Biochemist: The target is a galectin from Conger conger: MTVEFKNMSFKSGMELKVTGSPNKNASRFVIEVRESDENIALHFTPTFCGVIIMNSMKDGVWGEEVRSSHFPYQCLQEFVVTITFTDTAFYINLHDGHMLEFPNRLQKMRYDFIKIFDDVKVNGMDMK

The starting nanobody, numbered sequentially like the target, is: EVQLVESGGGLVQAGGSLRLSCAASGSTISNYAVGWYRQAPGKQRVVVASIFRDGGTRYSNSVKGRFTISRDNAKNTVYLQMNSLKPEDTAVYYCWLLKSQFDLYWGQGTQVTVSS

Structure prediction before any mutation:
Amino acid sequence: MTVEFKNMSFKSGMELKVTGSPNKNASRFVIEVRESDENIALHFTPTFCGVIIMNSMKDGVWGEEVRSSHFPYQCLQEFVVTITFTDTAFYINLHDGHMLEFPNRLQKMRYDFIKIFDDVKVNGMDMK
Amino acid sequence: EVQLVESGGGLVQAGGSLRLSCAASGSTISNYAVGWYRQAPGKQRVVVASIFRDGGTRYSNSVKGRFTISRDNAKNTVYLQMNSLKPEDTAVYYCWLLKSQFDLYWGQGTQVTVSS
């Protein structure tokens, strides 16, 4: 499934909450916080080997991956991922209260584009 | 390009042991996270064991203390030693290699059947 949200005005200090369920036999799902197709501030991808990979893209070039072996997701089980950020970092609550940090390499205070895709059903999205 | 071939599955009595092997080609296993998952009939796929670049390991709670993951870098092979097997361990076991954010490779699987 692919869901794109445009004109989101996701600003530093706001909280983005994504509620979803991984598909049966999911390989991965992706949540992206983006400026454009060539500038992706956060590419957050749980891979169902049990590793979460985070990266960014600047001017079409992928950066260095950051990985976590903490993996609270199960196929068909509803999750909540909560994302906030500052000028220096994103903070991602994974569902079970465990928090990951990923650098805000684009250093923007506002991102207008959210994309959620691959092996996931999006049940809701809320921003406060 | 990357190929993973599992072997060592079979039929075993409860309480017994098996050793699974996963031979890799087209990539060097010591450079990446590699591991095993299993899928029983009618059930979801679950991660069993992982070994990371730095040699660290992780196990699911259901197998911790009974299963051991290891690798032989000279043979480019990852192993799963399965001890004290239970009927609940019956599944197809798949090897995986996580090369990048885009590249997760899977083997074709080997059947493990544990009789009571």

Structural biologist: Every structure and binding outcome here is computed, and none is measured.

Biochemist: In CDR2, the binder's Arg58 rests against target Ser69 and hydrogen-bonds to its backbone. Might the Arg58Lys variant be expected to bind more poorly?

Structural biologist: No; it should bind better, and becomes the current lead. Lysine keeps the hydrogen bond without the packing, so a slimmer donor seems sufficient, though the contacts don't explain the gain.

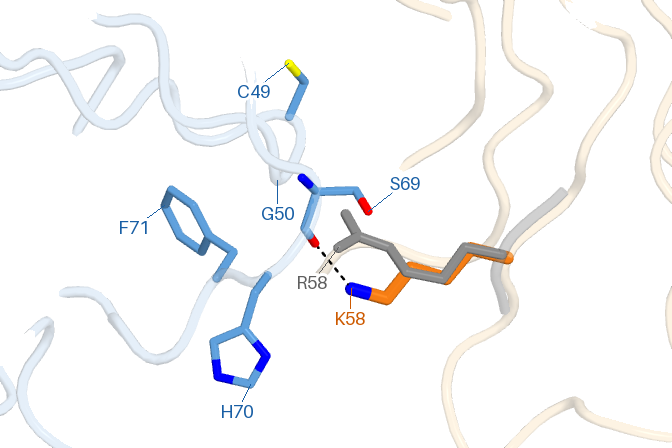
Arg58Lys near target Ser69 and His70, with the old side chain gray, the new one orange and target residues blue. Only one of the repeated predictions is pictured each time, with dashes for its possible hydrogen bonds; some don't hold up in repeat predictions, and the text doesn't count them.

Biochemist: Ser100 in CDR3 grazes target Ile53, Glu65 and Arg67. What's the predicted effect of Ser100Asn on binding?

Structural biologist: Neutral. Asparagine brushes the same residues, apparently adding nothing, so serine stays.

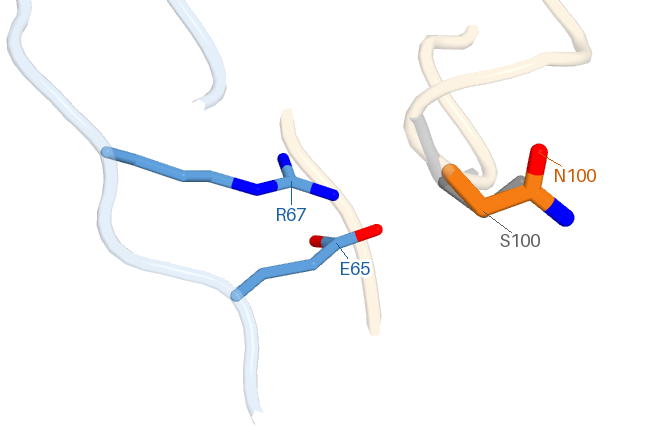
Ser100Asn beside target Glu65 and Arg67.

Biochemist: Trp96 in CDR3 lies against target Cys49. Claim: the Trp96Leu variant is a better binder than the current lead. Agree or disagree?

Structural biologist: Disagree; it is predicted to bind far worse, with no reliable placement on the target. Leucine may be too small to replace the broad indole ring.

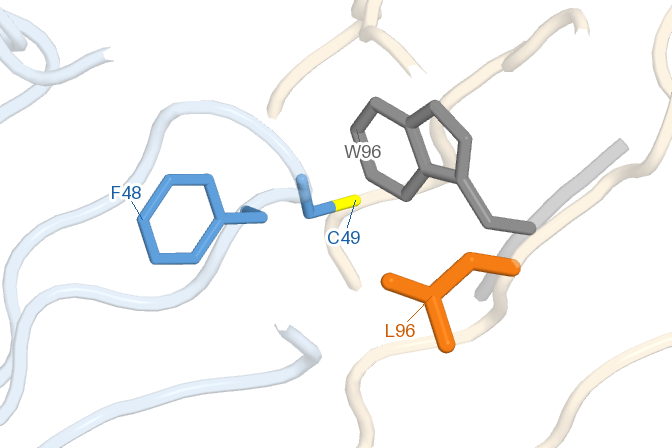
Trp96Leu with target Phe48 and Cys49.

Biochemist: Phe102 in CDR3 contacts target Trp62. Does Phe102Trp impair predicted binding?

Structural biologist: Yes, it is impaired. Tryptophan keeps that contact and reaches target Arg28, but binder Gln101 shifts its packing from target Asn55 to His43. The larger ring may disturb its neighbor.

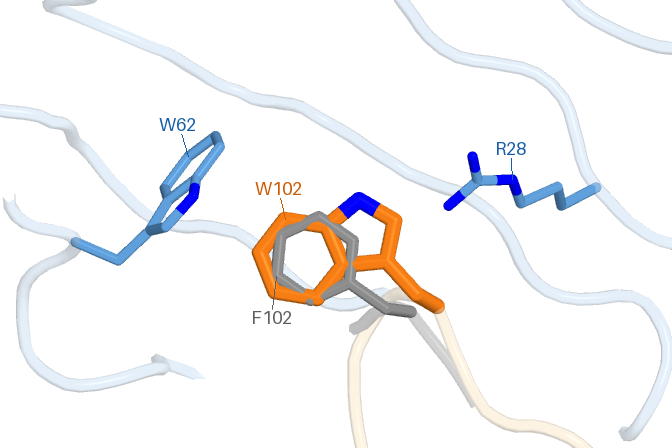
Phe102Trp with target Arg28 and Trp62.

Biochemist: The next step is Lys58Arg/Gln101Asn/Phe102Met. Lys58 bonds to target Ser69 and Phe102 touches Trp62. Gln101 in CDR3 hydrogen-bonds to target Asn55, uses its backbone to bond with Arg28 and Glu65, and lies against Ile53 and Trp62. Could this cost the binder some grip?

Structural biologist: Yes, the predicted grip loosens greatly, and no convincing complex emerges. Shortening the well-connected glutamine is a plausible cause, but the substitutions share the blame.

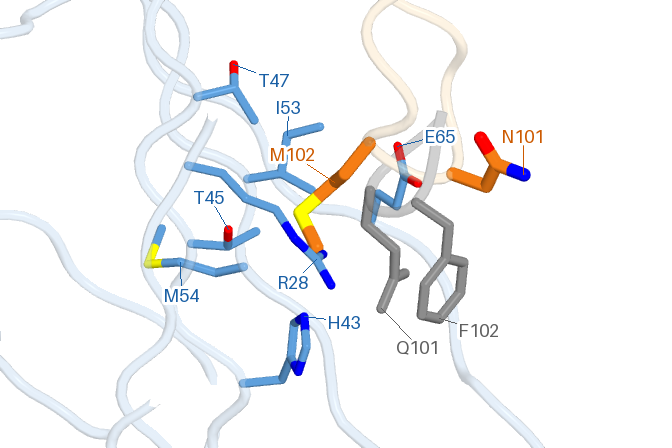
Gln101Asn/Phe102Met overlaid on the earlier pose, near target Arg28, His43, Ile53 and Glu65.

Biochemist: Back to Trp96, against target Cys49. Might the Trp96Met variant be expected to bind more poorly?

Structural biologist: Yes, much poorer binding is expected, and its position on the target is uncertain. With leucine, this suggests that hydrophobicity alone is insufficient, and that the ring's size or shape matters.

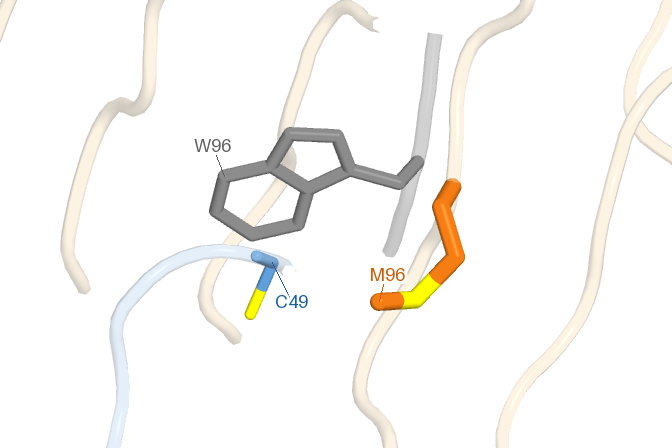
Trp96Met beside target Cys49.

Biochemist: Phe52 in CDR2 leans on target Ser69. What's the predicted effect of Phe52Gly?

Structural biologist: Positive, making this the current lead. Glycine has no steady contact, but binder Arg53 now forms a salt bridge with target Glu65 and packs against Arg67. Binder Gln44 also switches its hydrogen bond from the backbone of target Asn25 to that of Cys75. Removing the ring may let the binder settle differently.

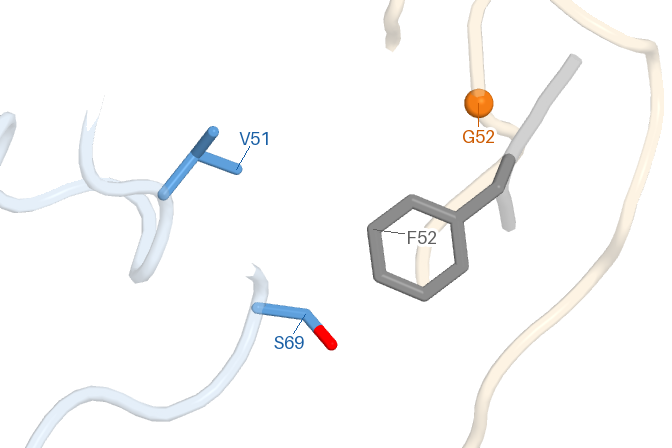
Phe52Gly with target Val51 and Ser69.

Biochemist: Ala33 in CDR1 only skims target Arg67. Claim: the Ala33Asp variant beats the current lead. Agree or disagree?

Structural biologist: Disagree; predicted binding is worse. Aspartate makes a salt bridge with Arg67, and binder Gln39 bonds to target Asn25. However, binder Arg53 loses its bridge to target Glu65, Gln44 its bond to Cys75, and Trp106 its contact with Phe48. In this background, the losses seem to outweigh the gains.

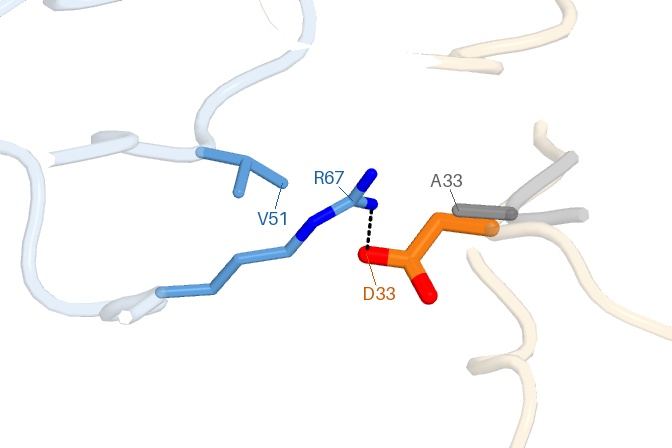
Ala33Asp with target Val51 and Arg67.

Biochemist: Arg53 in CDR2 pairs with target Glu65 and lies against Arg67, despite the like charge. Does Arg53Ser impair predicted binding?

Structural biologist: Yes. Serine makes no lasting contact, and binder Gln44 and Arg45 lose their bonds to the target backbone, although Gln39 gains one to Asn25. Arginine's reach and charge probably repay any repulsion.

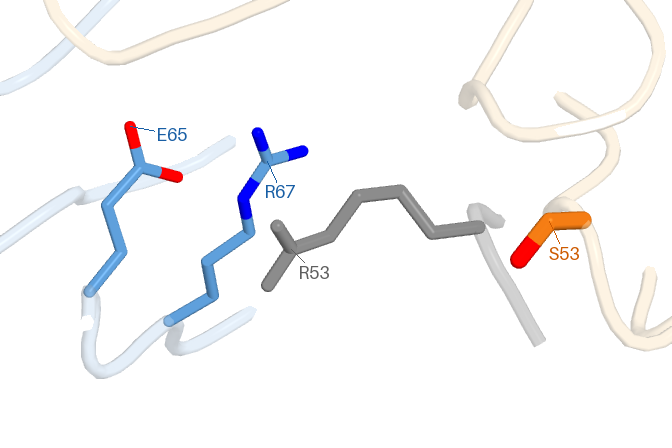
Arg53Ser with target Glu65 and Arg67.

Biochemist: Now Ser100Asp/Phe102Leu/Leu104Ile, all in CDR3. Ser100 grazes target Ile53, Glu65 and Arg67, Phe102 meets Trp62, and Leu104 touches Cys49. Could this cost some grip?

Structural biologist: Yes, the modelled grip is far looser, with no dependable binding mode. An acid near target Glu65, a lost aromatic ring and altered branching could each contribute; this step cannot separate them.

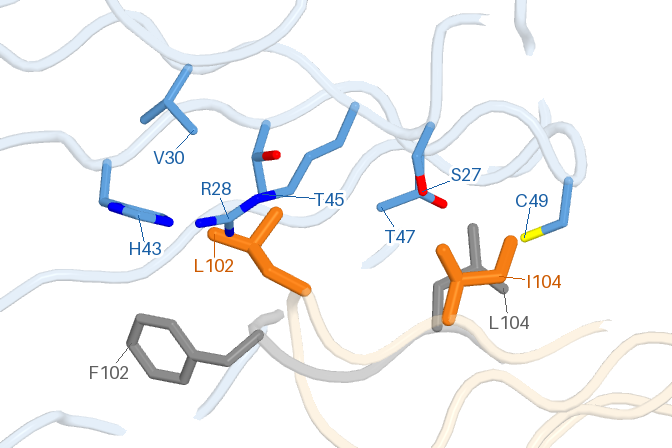
Phe102Leu/Leu104Ile overlaid on the earlier pose, near target Arg28, His43, Thr47 and Cys49.

Biochemist: Next is Ala33Asp/Gly52Phe/Gly56Ser. Ala33 skims target Arg67, and neither CDR2 glycine has a steady contact. Might this variant be expected to bind more poorly?

Structural biologist: No; it should bind better, and becomes the current lead. Asp33 bridges to target Arg67, Phe52 covers Val51 and Ser69, and Gln39 bonds to Asn25, while Ser56 has no steady partner. Binder Arg53 gives up its bridge to target Glu65, Lys58 a bond to Ser69, and Leu98 its packing on Arg67. Aspartate alone was unfavorable and removing phenylalanine earlier helped, so context seems to matter, and no single substitution earns the credit.

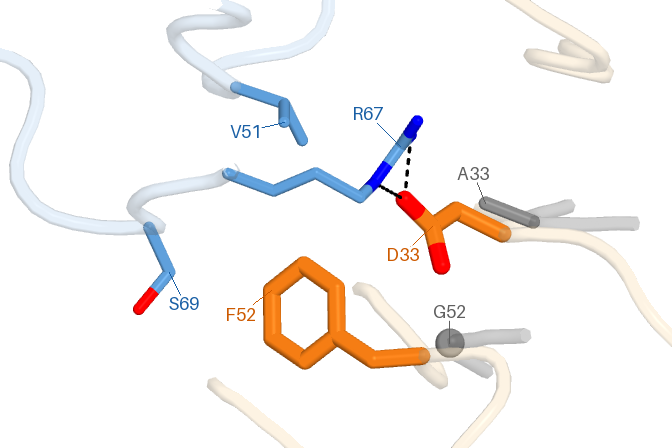
Ala33Asp/Gly52Phe with target Val51, Arg67 and Ser69.

Biochemist: Asp33 now pairs with target Arg67. What's the predicted effect of Asp33Tyr?

Structural biologist: Negative, and strongly so. Tyrosine lies against target Val51 and Arg67, but the salt bridge goes, as does binder Arg53's packing on Arg67. A bulky neutral ring probably suits this spot less than a short acid.

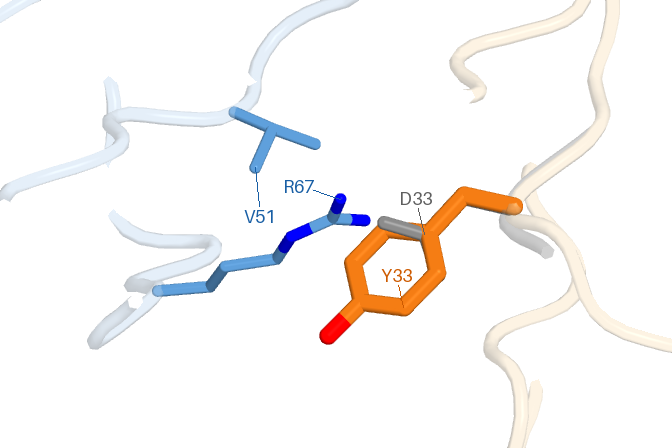
Asp33Tyr with target Val51 and Arg67.

Biochemist: Ser100 sits just within reach of target Ile53 and Glu65. Claim: the Ser100His variant binds better than the current lead. Agree or disagree?

Structural biologist: Disagree; it is expected to bind far worse. Histidine's own contacts remain marginal. Elsewhere, binder Arg53 regains target Glu65, Val47 meets Cys49 and Phe102 meets His43, but framework Gln39 and Arg45 let go of target Asn25 and Ala26. The ring may shift the whole binder.

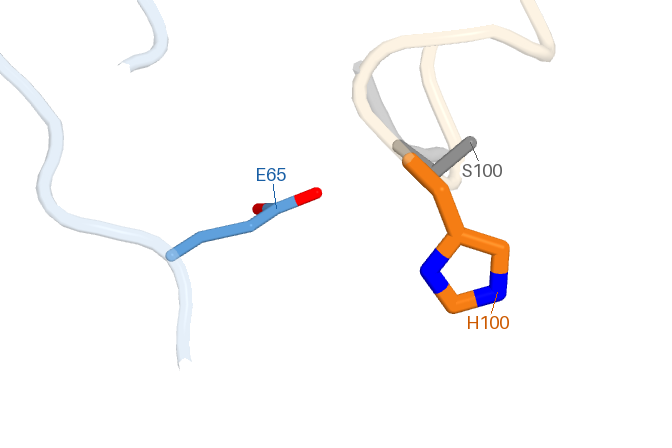
Ser100His beside target Glu65.

Biochemist: Lys58 still hydrogen-bonds to the backbone of target Ser69. Does Lys58Ser impair predicted binding?

Structural biologist: Yes, it is impaired. That bond disappears, along with binder Leu98's contact with target Thr47. Serine is presumably too short to span the gap that lysine and arginine cross.

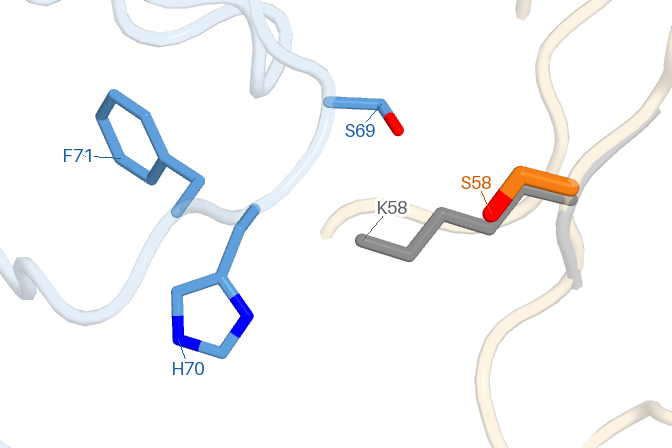
Lys58Ser with target Ser69, His70 and Phe71.

Biochemist: Ser100 again, at the edge of target Ile53 and Glu65. Could Ser100Glu cost some grip?

Structural biologist: Yes, the predicted grip loosens sharply, leaving no trustworthy pose. Repulsion from Glu65 is plausible, though the histidine result suggests that size matters too.

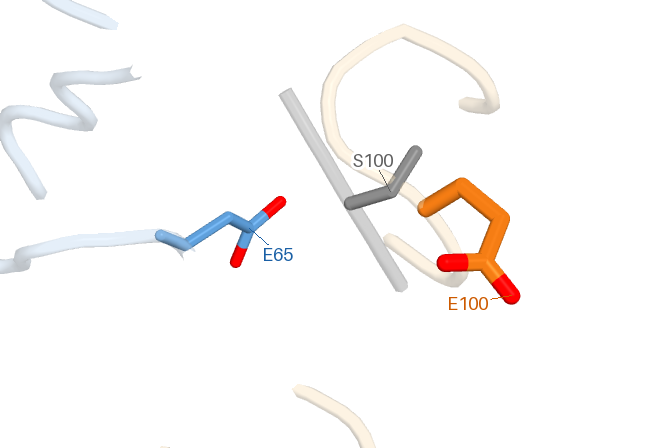
Ser100Glu beside target Glu65.

Biochemist: Phe52 rests on target Val51 and Ser69. Might the Phe52Asn variant be expected to bind more poorly?

Structural biologist: Yes, far poorer binding is expected. Asparagine finds no stable partner, although binder Leu98 regains target Arg67. Since glycine did well alongside Ala33, the ring may matter mainly alongside Asp33, or a polar amide may simply sit badly by Val51.

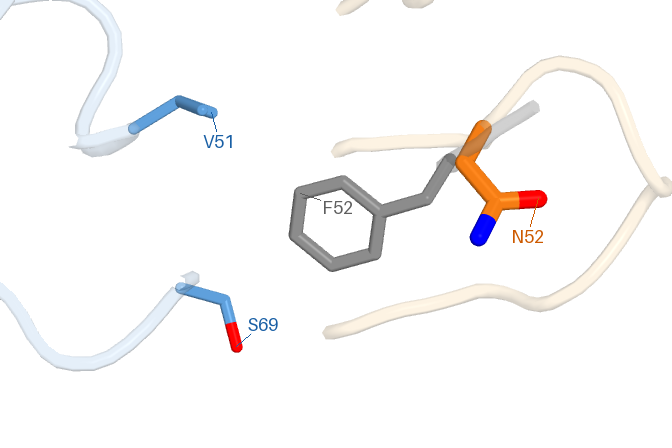
Phe52Asn with target Val51 and Ser69.

Biochemist: Consider Asp33Glu/Gln101Gly/Leu104Ile. Asp33 pairs with target Arg67 and Leu104 touches Cys49. Gln101 bonds to target Arg28, His43, Asn55 and Glu65 and lies against Ile53 and Trp62. What's the predicted effect?

Structural biologist: Negative, by a wide margin, with no credible docking. Losing the glutamine side chain is a likely cause, but the longer acid and the isoleucine may also contribute.

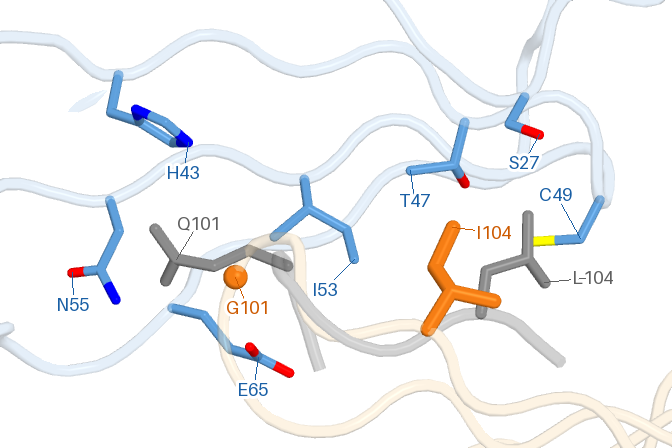
Gln101Gly/Leu104Ile near target His43, Cys49, Ile53 and Asn55.

Biochemist: Leu98 in CDR3 nestles among target Thr47, Cys49, Val51 and Ile53. Claim: the Leu98Tyr variant binds better than the current lead. Agree or disagree?

Structural biologist: Disagree; predicted binding is far worse, and the complex is poorly defined. A long, rigid ring with a hydroxyl probably fits badly into this largely nonpolar patch.

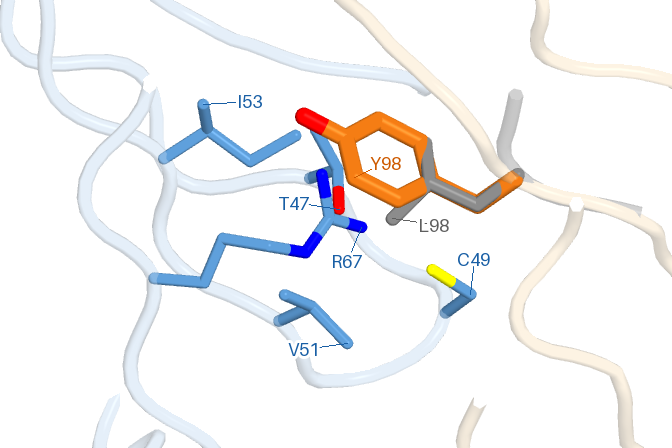
Leu98Tyr overlaid on the earlier pose, among target Thr47, Cys49, Val51 and Ile53.

Biochemist: Which design comes out best overall?

Structural biologist: The one carrying Ala33Asp/Gly56Ser/Arg58Lys, with Phe52 restored. It is predicted to bind far better than the starting nanobody, with moderate confidence in its interface. Its sequence is: EVQLVESGGGLVQAGGSLRLSCAASGSTISNYDVGWYRQAPGKQRVVVASIFRDGSTKYSNSVKGRFTISRDNAKNTVYLQMNSLKPEDTAVYYCWLLKSQFDLYWGQGTQVTVSS

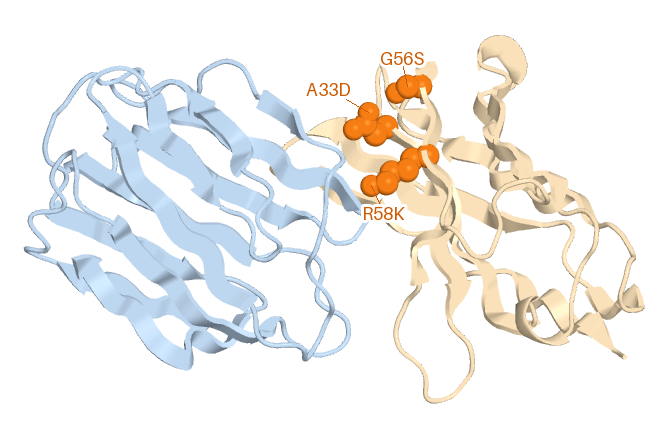
The final complex, with the target pale blue, the binder pale orange and side chains that differ from the start as orange spheres.

Biochemist: So what does this target want from a binder?

Structural biologist: The predictions favor close nonpolar packing around target Cys49, Val51 and Ile53, with a broad tryptophan at binder position 96 and a compact leucine at 98. Binder Leu104 and Trp106 also cover Cys49, and Phe102 meets target Trp62. Binder Gln101 makes a rich polar network with target Arg28, His43, Asn55 and Glu65, though neither it nor Leu104 is tested alone.

Around target Arg67 and Ser69, they favor Asp33, Phe52 and Ser56 as a set, with long, positive side chains at Arg53 and Lys58. Framework Gln39, Gln44 and Arg45 add hydrogen bonds to target Asn25, Cys75 and Ala26, respectively.

They argue against aliphatic replacements at binder position 96, tyrosine at 33 or 98, tryptophan at 102, asparagine at 52, and serine at 53 or 58. Position 100, beside target Glu65, is best kept small and uncharged.